Tuning a nanobody against a bacterial GIY-YIG domain

The target is a bacterial protein containing a GIY-YIG domain, a fold commonly found in nucleases. The site takes in an exposed strand edge and a neighboring helix.

Target sequence: MDLKKGVYLLITELRESMYIEVGKLGVFFFPGGYYVYTGSAMNGISQRVGRHVSQRKRLRWHIDYFLRYGVVKGIIVLSSEDKIECRVNQMVKTLFKGRVIVPGFGSSDCKEKCGSHLLLIEKDGFNQGLLEKLLNQARKKSLLSFS

Starting nanobody: EVQLVESGGGLVQAGDSLRLSCTASGRSSDFPAKAWFRQAPGKEREFVSVIIGSGIRTDYADSVRGRFSISADSAKNTVYLQMNSLKPEDTAVYYCAVSNIVYLDGRVGPGDITHWGQGTQVTVSS

Structure prediction before any mutation:
Amino acid sequence: MDLKKGVYLLITELRESMYIEVGKLGVFFFPGGYYVYTGSAMNGISQRVGRHVSQRKRLRWHIDYFLRYGVVKGIIVLSSEDKIECRVNQMVKTLFKGRVIVPGFGSSDCKEKCGSHLLLIEKDGFNQGLLEKLLNQARKKSLLSFS
Amino acid sequence: EVQLVESGGGLVQAGDSLRLSCTASGRSSDFPAKAWFRQAPGKEREFVSVIIGSGIRTDYADSVRGRFSISADSAKNTVYLQMNSLKPEDTAVYYCAVSNIVYLDGRVGPGDITHWGQGTQVTVSS
Repeated sequence: MDLKKGVYLLITELRESMYIEVGKLGVFFFPGGYYVYTGSAMNGISQRVGRHVSQRKRLRWHIDYFLRYGVVKGIIVLSSEDKIECRVNQMVKTLFKGRVIVPGFGSSDCKEKCGSHLLLIEKDGFNQGLLEKLLNQARKKSLLSFS
Repeated sequence: EVQLVESGGGLVQAGDSLRLSCTASGRSSDFPAKAWFRQAPGKEREFVSVIIGSGIRTDYADSVRGRFSISADSAKNTVYLQMNSLKPEDTAVYYCAVSNIVYLDGRVGPGDITHWGQGTQVTVSS
């Protein structure tokens, strides 16, 4: 299967509140609930996404530390030749009232001042409401028209 | 631990209709993408249809669009494929599939599938 470039959203659940060390950023208190991680892969989204759900991996990125405890419930993929990760992250933050737990999480190269690419969202989870909001925004071309 | 069981296959005449069912069991049976693929003898599995969530989005291969309809019953953990106006070229083993990946502008491929069913044979005679 051909690999795609673009942006992905990892919808995850942290089943109970806990403290998690995130690499060099330090230790943070994570409330239990649903989190959305926004990432991108320019060499293949399928391979990058496969790594995130794998149980056999080294701790390389900030998301790796979180996923030791968080469970991936779903993945949403948007193909794009353009670098729109930050814009997608900002859209998720606005639509789902995303809260930053770890400043600087996954955003070291972000020029849009996102603050974090891992967001705690309301307890909607990976459900029809979340998918519907994202699909409606894609249909309005808000995500696809950014260049 | 997730198992997908297809049913409803069989031998029918061209022009007939057939309804396939797929029931998921197991603790992690609530997947955001549910799909049907098919495989004719000597060919690779090909995408037939997908339903996202409880039906907020559906998509179909061009060869079946307008003839096939996918639906889901979340209470029964069951996905259906209604196949109308069947043609001999629809003859294949039909596979139920689920995925935790949703493409906003595309379709799941075979490599994206988390679990496959065992398949049910559909044969359409002329």

Every structure and binding effect described here is predicted by computation, not measured. Numbering runs sequentially along each chain, with no antibody scheme.

At the start, the nanobody's CDR3 pairs with the target strand through backbone hydrogen bonds to Ile75 and Val77, while CDR2 rests on the target helix from Gln128 to Leu135. Each design is compared with the parent sequence, meaning the best so far. Replacements are always in the binder, and the residues they contact are the target's.

1. Ala33→Ser + Asn100→Leu + Tyr103→Glu. Ala33 has no steady contact, Asn100 makes a backbone hydrogen bond to target Ile75, and Tyr103 lies against Val77. This design is a better predicted binder and becomes the parent sequence. Leu100 keeps the bond and adds packing against Lys73 and Gly74, while Glu103 still touches Val77 and forms a salt bridge with Lys4. Either gain could matter; Ser33 stays off the target.

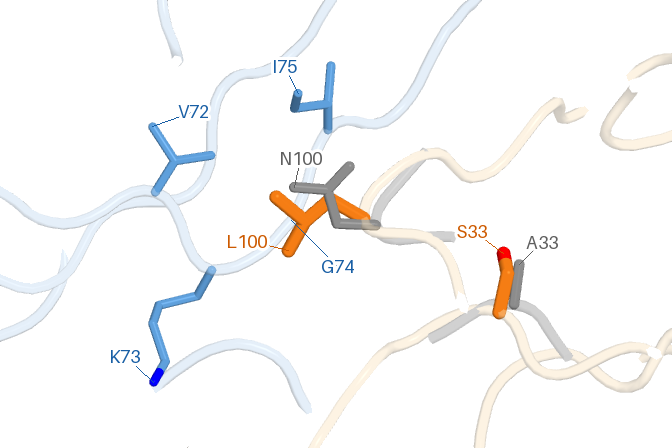
Asn100→Leu and Ala33→Ser near target Val72 to Ile75, with old side chains gray, new ones orange and target residues blue. These views use one predicted model apiece and draw its polar contacts as dashes; the text goes by what most predictions agree on, which may be fewer bonds.

2. Pro32→Val + Leu100→Gly. Pro32 grazes target Lys73 and Gly74, where Leu100 sits firmly. By the model, the design is far less likely to bind, and no reliable pose emerges. Glycine removes the packing side chain and may loosen the paired strand, though Val32 could also contribute.

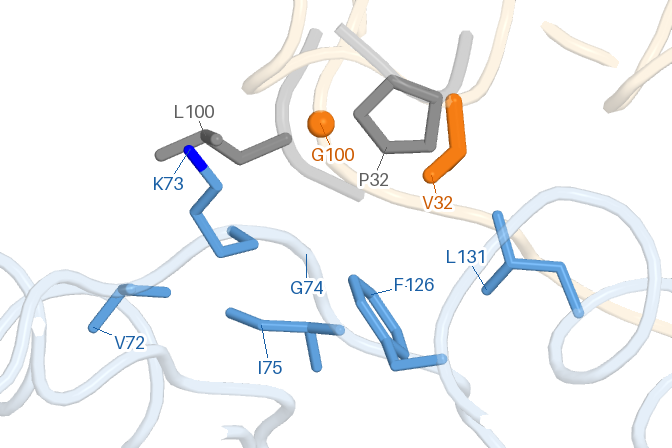
Leu100→Gly and Pro32→Val with target Lys73, Gly74 and Phe126.

3. Arg57→Gln + Val102→Leu + Asp105→Tyr. Arg57 brushes target Leu135 and Arg139, and Asp105 brushes Ser79. Val102 touches Ile76 and makes backbone bonds to Ile75 and Val77. The combination underperforms badly in silico and cannot be placed with confidence. Leucine lacks valine's strand-favoring beta branch, which is one possible cause.

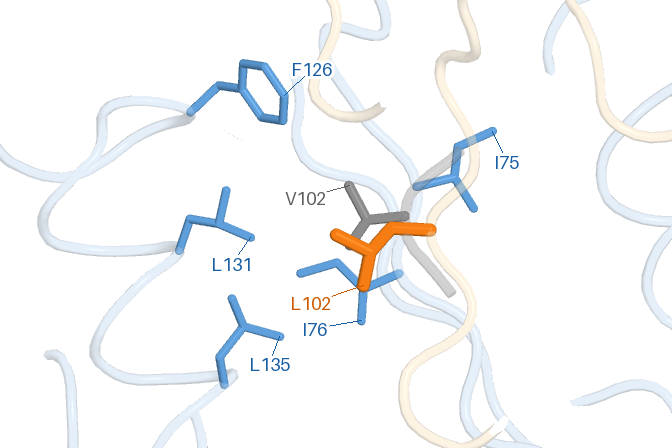
Val102→Leu with target Ile75, Ile76 and Leu135.

4. Ile52→Pro + Gly53→Asp + Ser54→His. Only Ser54 holds a steady contact, a hydrogen bond to target Gln128. The expected result is a weaker binder. His54 merely leans on Gln128, Asp53 hardly reaches it, and binder Ile56 loses Glu132. The lost bond or a proline-distorted CDR2 may be responsible.

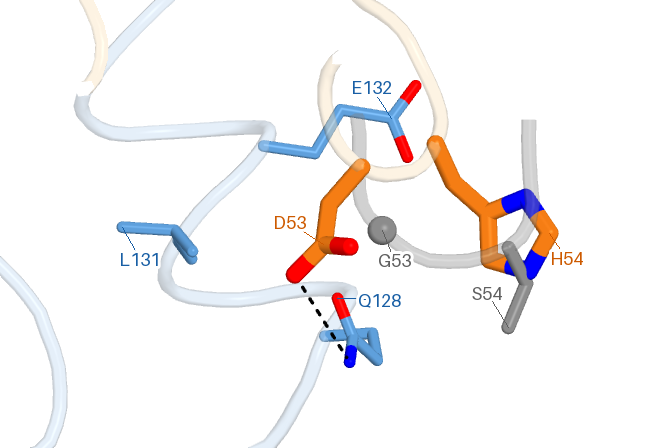
Ser54→His and Gly53→Asp with target Gln128, Leu131 and Glu132.

5. Leu104→Ala + Gly109→Arg. Leu104 nestles among target Ile76, Leu78, Leu135 and Ala138 and bonds to Val77 through its backbone; Gly109 has no regular partner. The pair outperforms the parent sequence in silico and is carried forward. Ala104 retains only the backbone bond and Leu78, but Arg109 forms a salt bridge with Asp2, despite Lys4 nearby. That bridge may outweigh the lost packing, or the smaller residue may seat the loop better.

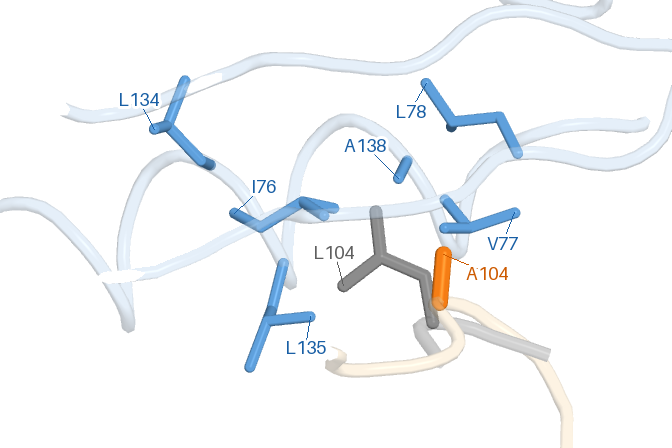
Leu104→Ala with target Ile76, Leu78, Leu135 and Ala138.

6. Ser28→Thr + Asp105→Glu. Ser28 is off the interface, and Asp105 skims target Arg139 and Lys141. Predicted binding is essentially unchanged, so the parent sequence stays. The longer Glu105 reaches Lys141 for a salt bridge, perhaps too exposed to solvent to add much.

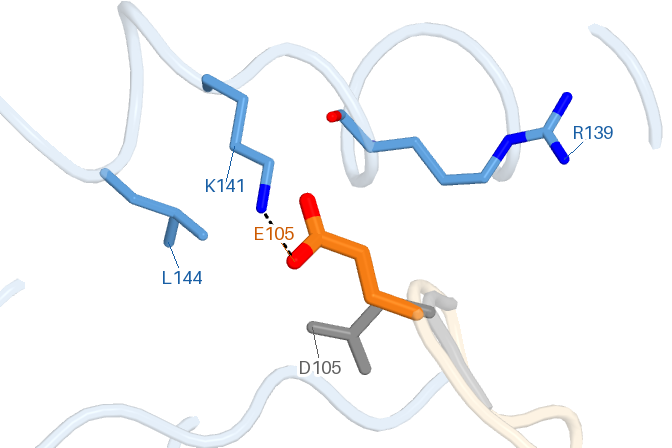
Asp105→Glu with target Arg139, Lys141 and Leu144.

7. Pro32→Lys + Asp105→Leu. Both old residues make only glancing contacts, Pro32 with target Lys73, Gly74 and Leu131, and Asp105 with Arg139 and Lys141. Together the replacements are expected to hurt. Lys32 hydrogen-bonds to the Lys73 backbone and Leu105 lies against Arg139 and Leu144, so the contacts don't explain the decline. Losing proline's rigidity might.

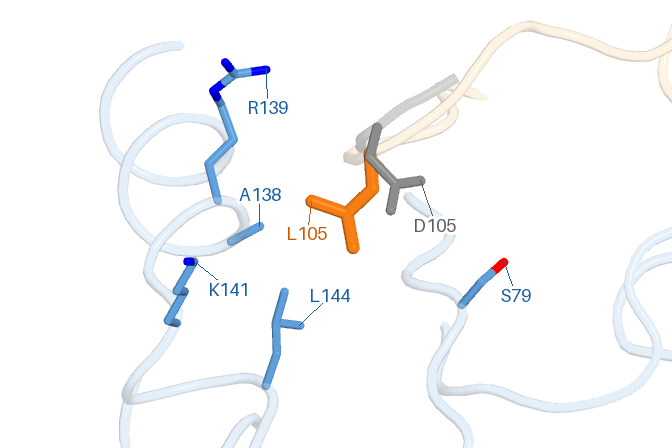
Asp105→Leu with target Arg139, Lys141 and Leu144.

8. Pro32→Tyr + Ile56→Tyr + Arg57→Phe. Pro32 is at the interface's edge, Ile56 covers target Leu131 and Glu132, and Arg57 rests against the like-charged Arg139. This is a much poorer predicted binder. Tyr32 finds no stable partner, Tyr56 trades Leu131 for Leu135, and Phe57 stays on Arg139. Binder Phe31 moves onto Ile11, Lys73 and Gly74, suggesting a rearranged CDR1. Any relief of charge repulsion is evidently not enough.

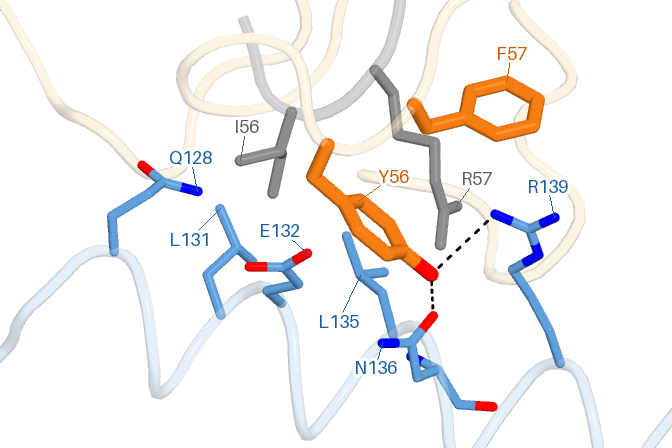
Ile56→Tyr and Arg57→Phe with target Leu131, Glu132, Leu135 and Arg139.

9. Pro32→Thr + Arg57→Tyr + Arg109→Thr. Pro32 lightly meets target Lys73, Arg57 abuts Arg139, and Arg109 pairs with Asp2. The model rates this design less likely to bind. Tyr57 keeps the Arg139 contact, but Thr109 only grazes Lys4, and CDR1 again gains contacts through binder Phe31. Losing the Asp2 salt bridge is a plausible cost.

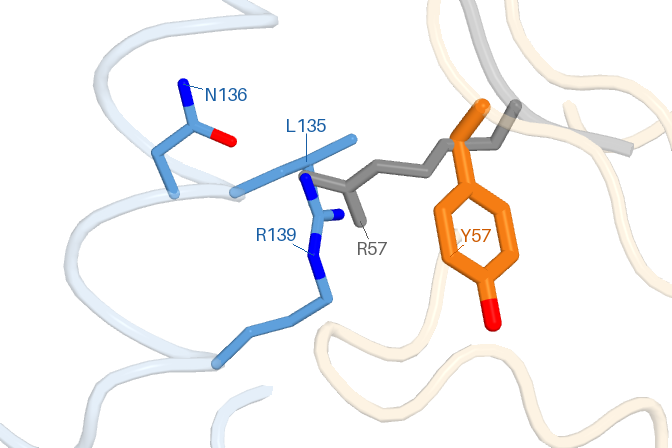
Arg57→Tyr with target Leu135, Asn136 and Arg139.

10. Pro32→His + Leu100→Ile + Ile101→Val. Beside the lightly engaged Pro32, Leu100 contacts target Val53 and Lys73, and Ile101 contacts Val49 and Ile75. The design underperforms in silico. His32 bonds to the Lys73 backbone, but Ile100 and Val101 both pack only against Ile75. Their reduced reach probably leaves the hydrophobic patch less well covered.

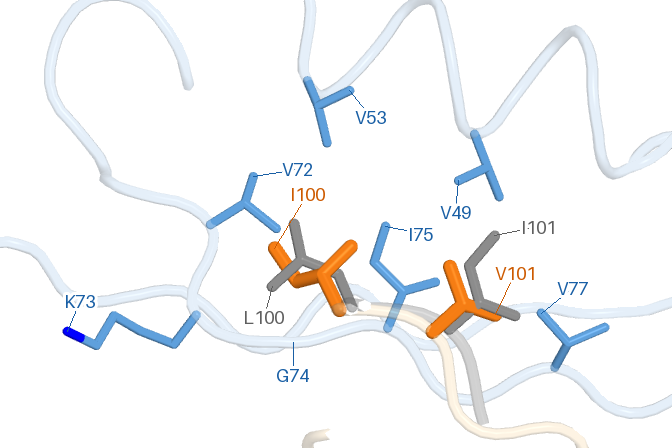
Leu100→Ile and Ile101→Val with target Val49, Val53, Lys73 and Ile75.

11. Leu100→His + Asp105→Gly. Leu100 lies on target Val53 and Lys73, while Asp105 is loosely near Arg139 and Lys141. A far weaker binder is expected. His100 keeps its backbone bond but shifts to Val72 and Ile75, and Gly105 loses touch. A polar ring may suit this patch poorly, and glycine may slacken CDR3.

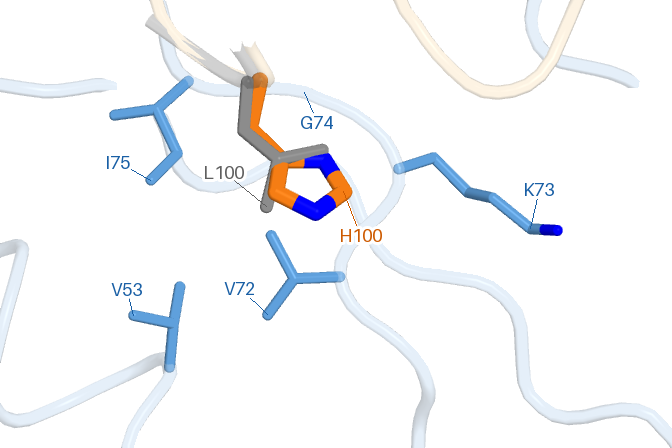
Leu100→His with target Val53, Val72, Lys73 and Ile75.

12. Ile56→Leu + Val102→Thr. Ile56 sits on target Leu131 and Glu132; Val102 pairs with the strand and touches Leu135. The outcome is a poorer predicted binder. Leu56 lets go of Leu131. Thr102 preserves valine's contacts but brings a hydroxyl into greasy surroundings, so both replacements plausibly weaken hydrophobic packing.

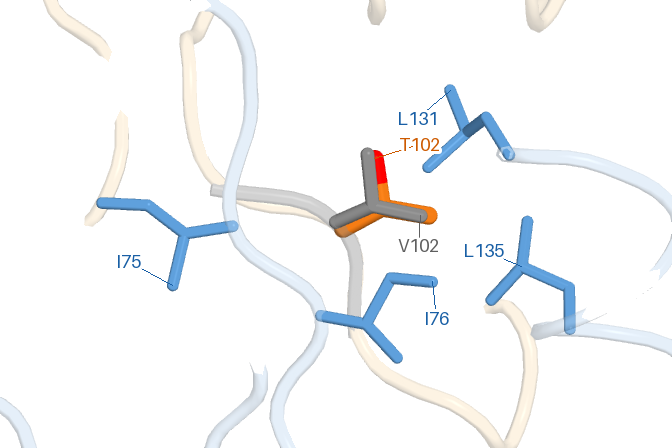
Val102→Thr with target Ile75, Ile76, Leu131 and Leu135.

13. Leu100→Phe + Glu103→Tyr + Ala104→Tyr. Leu100 touches target Val53 and Lys73, Glu103 pairs with Lys4, and Ala104 touches Leu78. These replacements are expected to hurt considerably. Yet Phe100 meets Val53 and Val72, Tyr103 hydrogen-bonds to Ser46, and Tyr104 spreads over Ala138, Arg139 and Leu144. The Lys4 salt bridge is gone, and the rings may be too bulky for comfortable strand pairing.

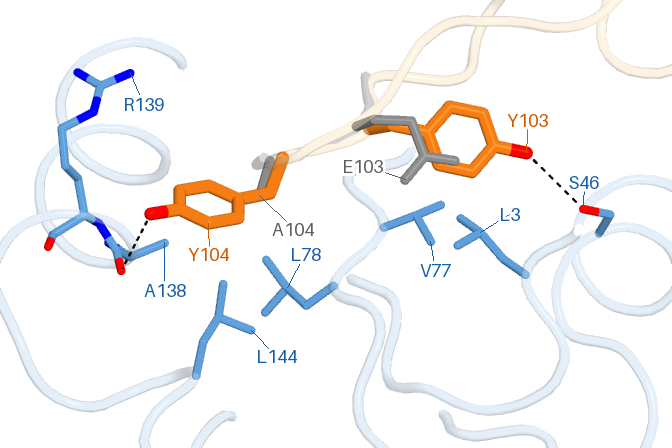
Ala104→Tyr and Glu103→Tyr with target Ser46, Val77, Ala138 and Arg139.

14. Pro32→Thr + Asp112→Asn. Pro32 skims target Lys73, Gly74 and Leu131, and Asp112 hydrogen-bonds to Ser46. In silico, the parent sequence outperforms this design. Asn112 keeps the bond, but the pose shifts, binder Phe31 gains contacts and binder Glu103 leaves Val77. A reshaped CDR1 or the loss of negative charge near a basic target surface could account for it.

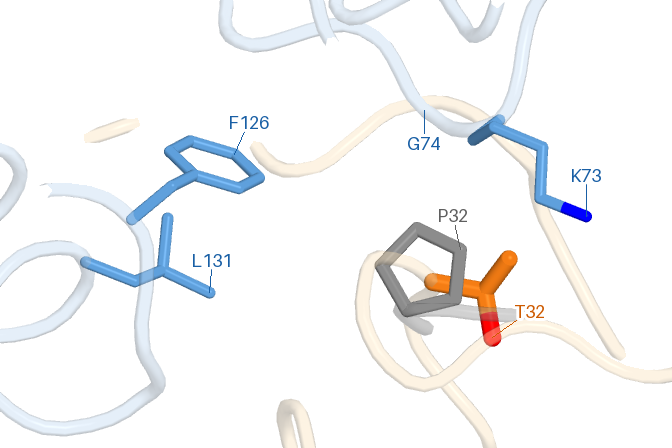
Pro32→Thr with target Lys73, Gly74, Phe126 and Leu131.

15. Val102→Ile + Arg107→Pro + Thr114→Asp. Val102 pairs with the target strand and touches Leu135; the other two have no lasting contacts. This design is expected to be a stronger binder and becomes the parent sequence. Ile102 keeps the pairing and adds packing on Ile75 and Ile76. Asp114 gains a salt bridge with Arg51 and a hydrogen bond to His52. Pro107 stays off the target, and binder Ala104 loses its backbone bond. Fuller packing and matched charges probably share the credit.

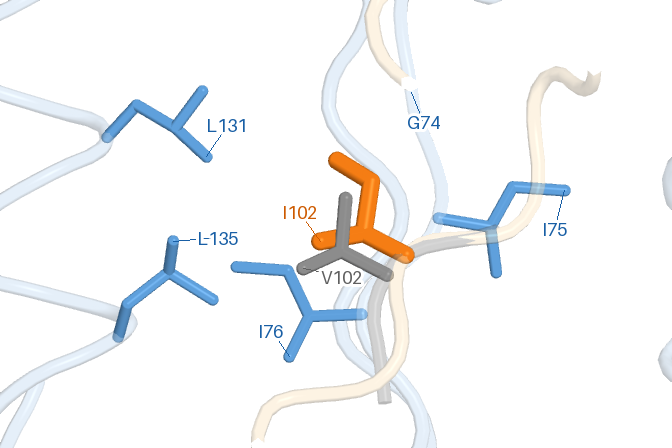
Val102→Ile with target Ile75, Ile76, Leu131 and Leu135.

16. Ile101→Val + Glu103→Trp + Ala104→Leu. In this parent sequence, Ile101 covers target Val49, Ile75 and Val77, Glu103 pairs with Arg48, and Ala104 meets Ala138. The model finds binding much less likely and offers no trustworthy pose. Tryptophan cannot make the salt bridge, and valine has less reach. Leu104 was tolerated earlier, so it is a less obvious suspect.

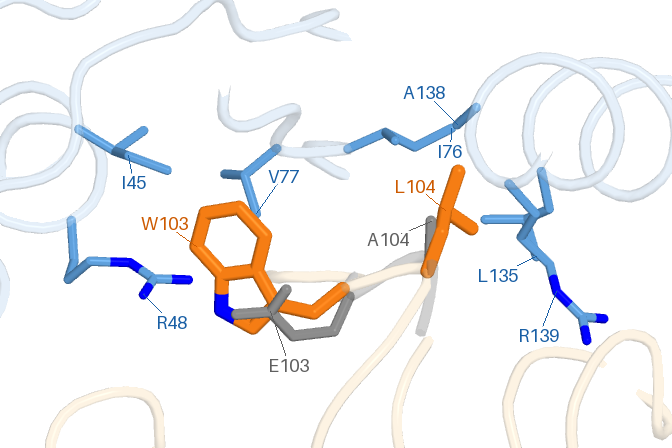
Ala104→Leu and Glu103→Trp, laid onto the parent sequence's pose, with target Arg48, Val77 and Ala138.

17. Ser54→Gly + Ile101→Thr + Asp112→Asn. Ser54 has a backbone hydrogen bond with target Gln128, Ile101 covers Val49, Ile75 and Val77, and Asp112 pairs with Arg48. The design is a poorer predicted binder. Gly54 and Thr101 only brush those partners, and Asn112 gives up the salt bridge. These losses likely outweigh binder Ala104 regaining its bond to Val77.

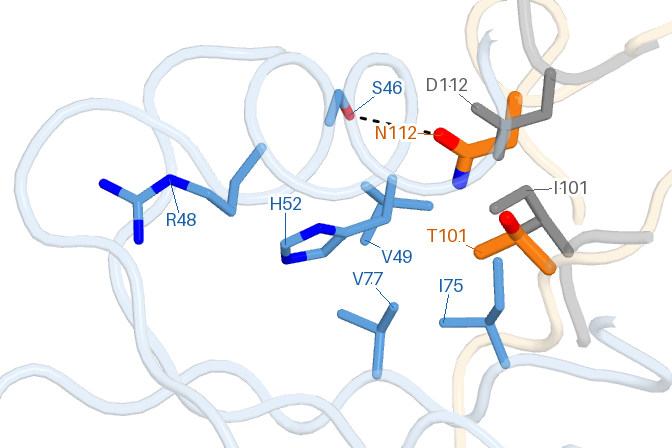
Ile101→Thr and Asp112→Asn with target Ser46, Arg48, Val49 and Ile75.

The best overall is design 15, which includes the replacements from designs 1 and 5. It is a far better predicted binder than the start, with a confidently modelled interface.

Final sequence: EVQLVESGGGLVQAGDSLRLSCTASGRSSDFPSKAWFRQAPGKEREFVSVIIGSGIRTDYADSVRGRFSISADSAKNTVYLQMNSLKPEDTAVYYCAVSLIIEADGPVRPGDIDHWGQGTQVTVSS

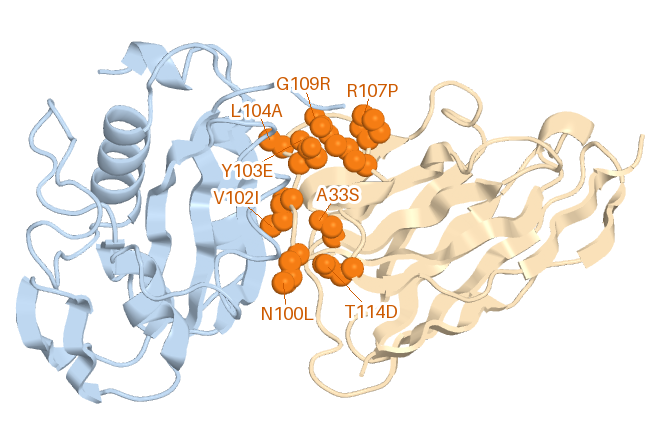
The final complex, with the target pale blue, the binder pale orange and side chains that differ from the start as orange spheres.

So what does this target want? Since replacements came in groups, single-position preferences remain inferences. The predictions favor a CDR3 paired with target Ile75 and Val77 and carrying aliphatic side chains: Leu100, Ile101 and the beta-branched Ile102, followed by a small Ala104. Around that core they favor complementary charges, with binder Glu103 and Asp112 facing target Arg48, Asp114 facing Arg51, and Arg109 facing Asp2. In CDR2, Ile52 and Ile56 cover the target helix around Leu131 and Leu135, while Ser54 bonds to Gln128.

The predictions argue against shrinking binder positions 100 and 101, putting polar side chains at 100 to 102, loading either loop with aromatics, or giving up the core's surrounding salt bridges. Binder Pro32 also seems worth keeping despite its light contact, since every design replacing it underperforms in silico.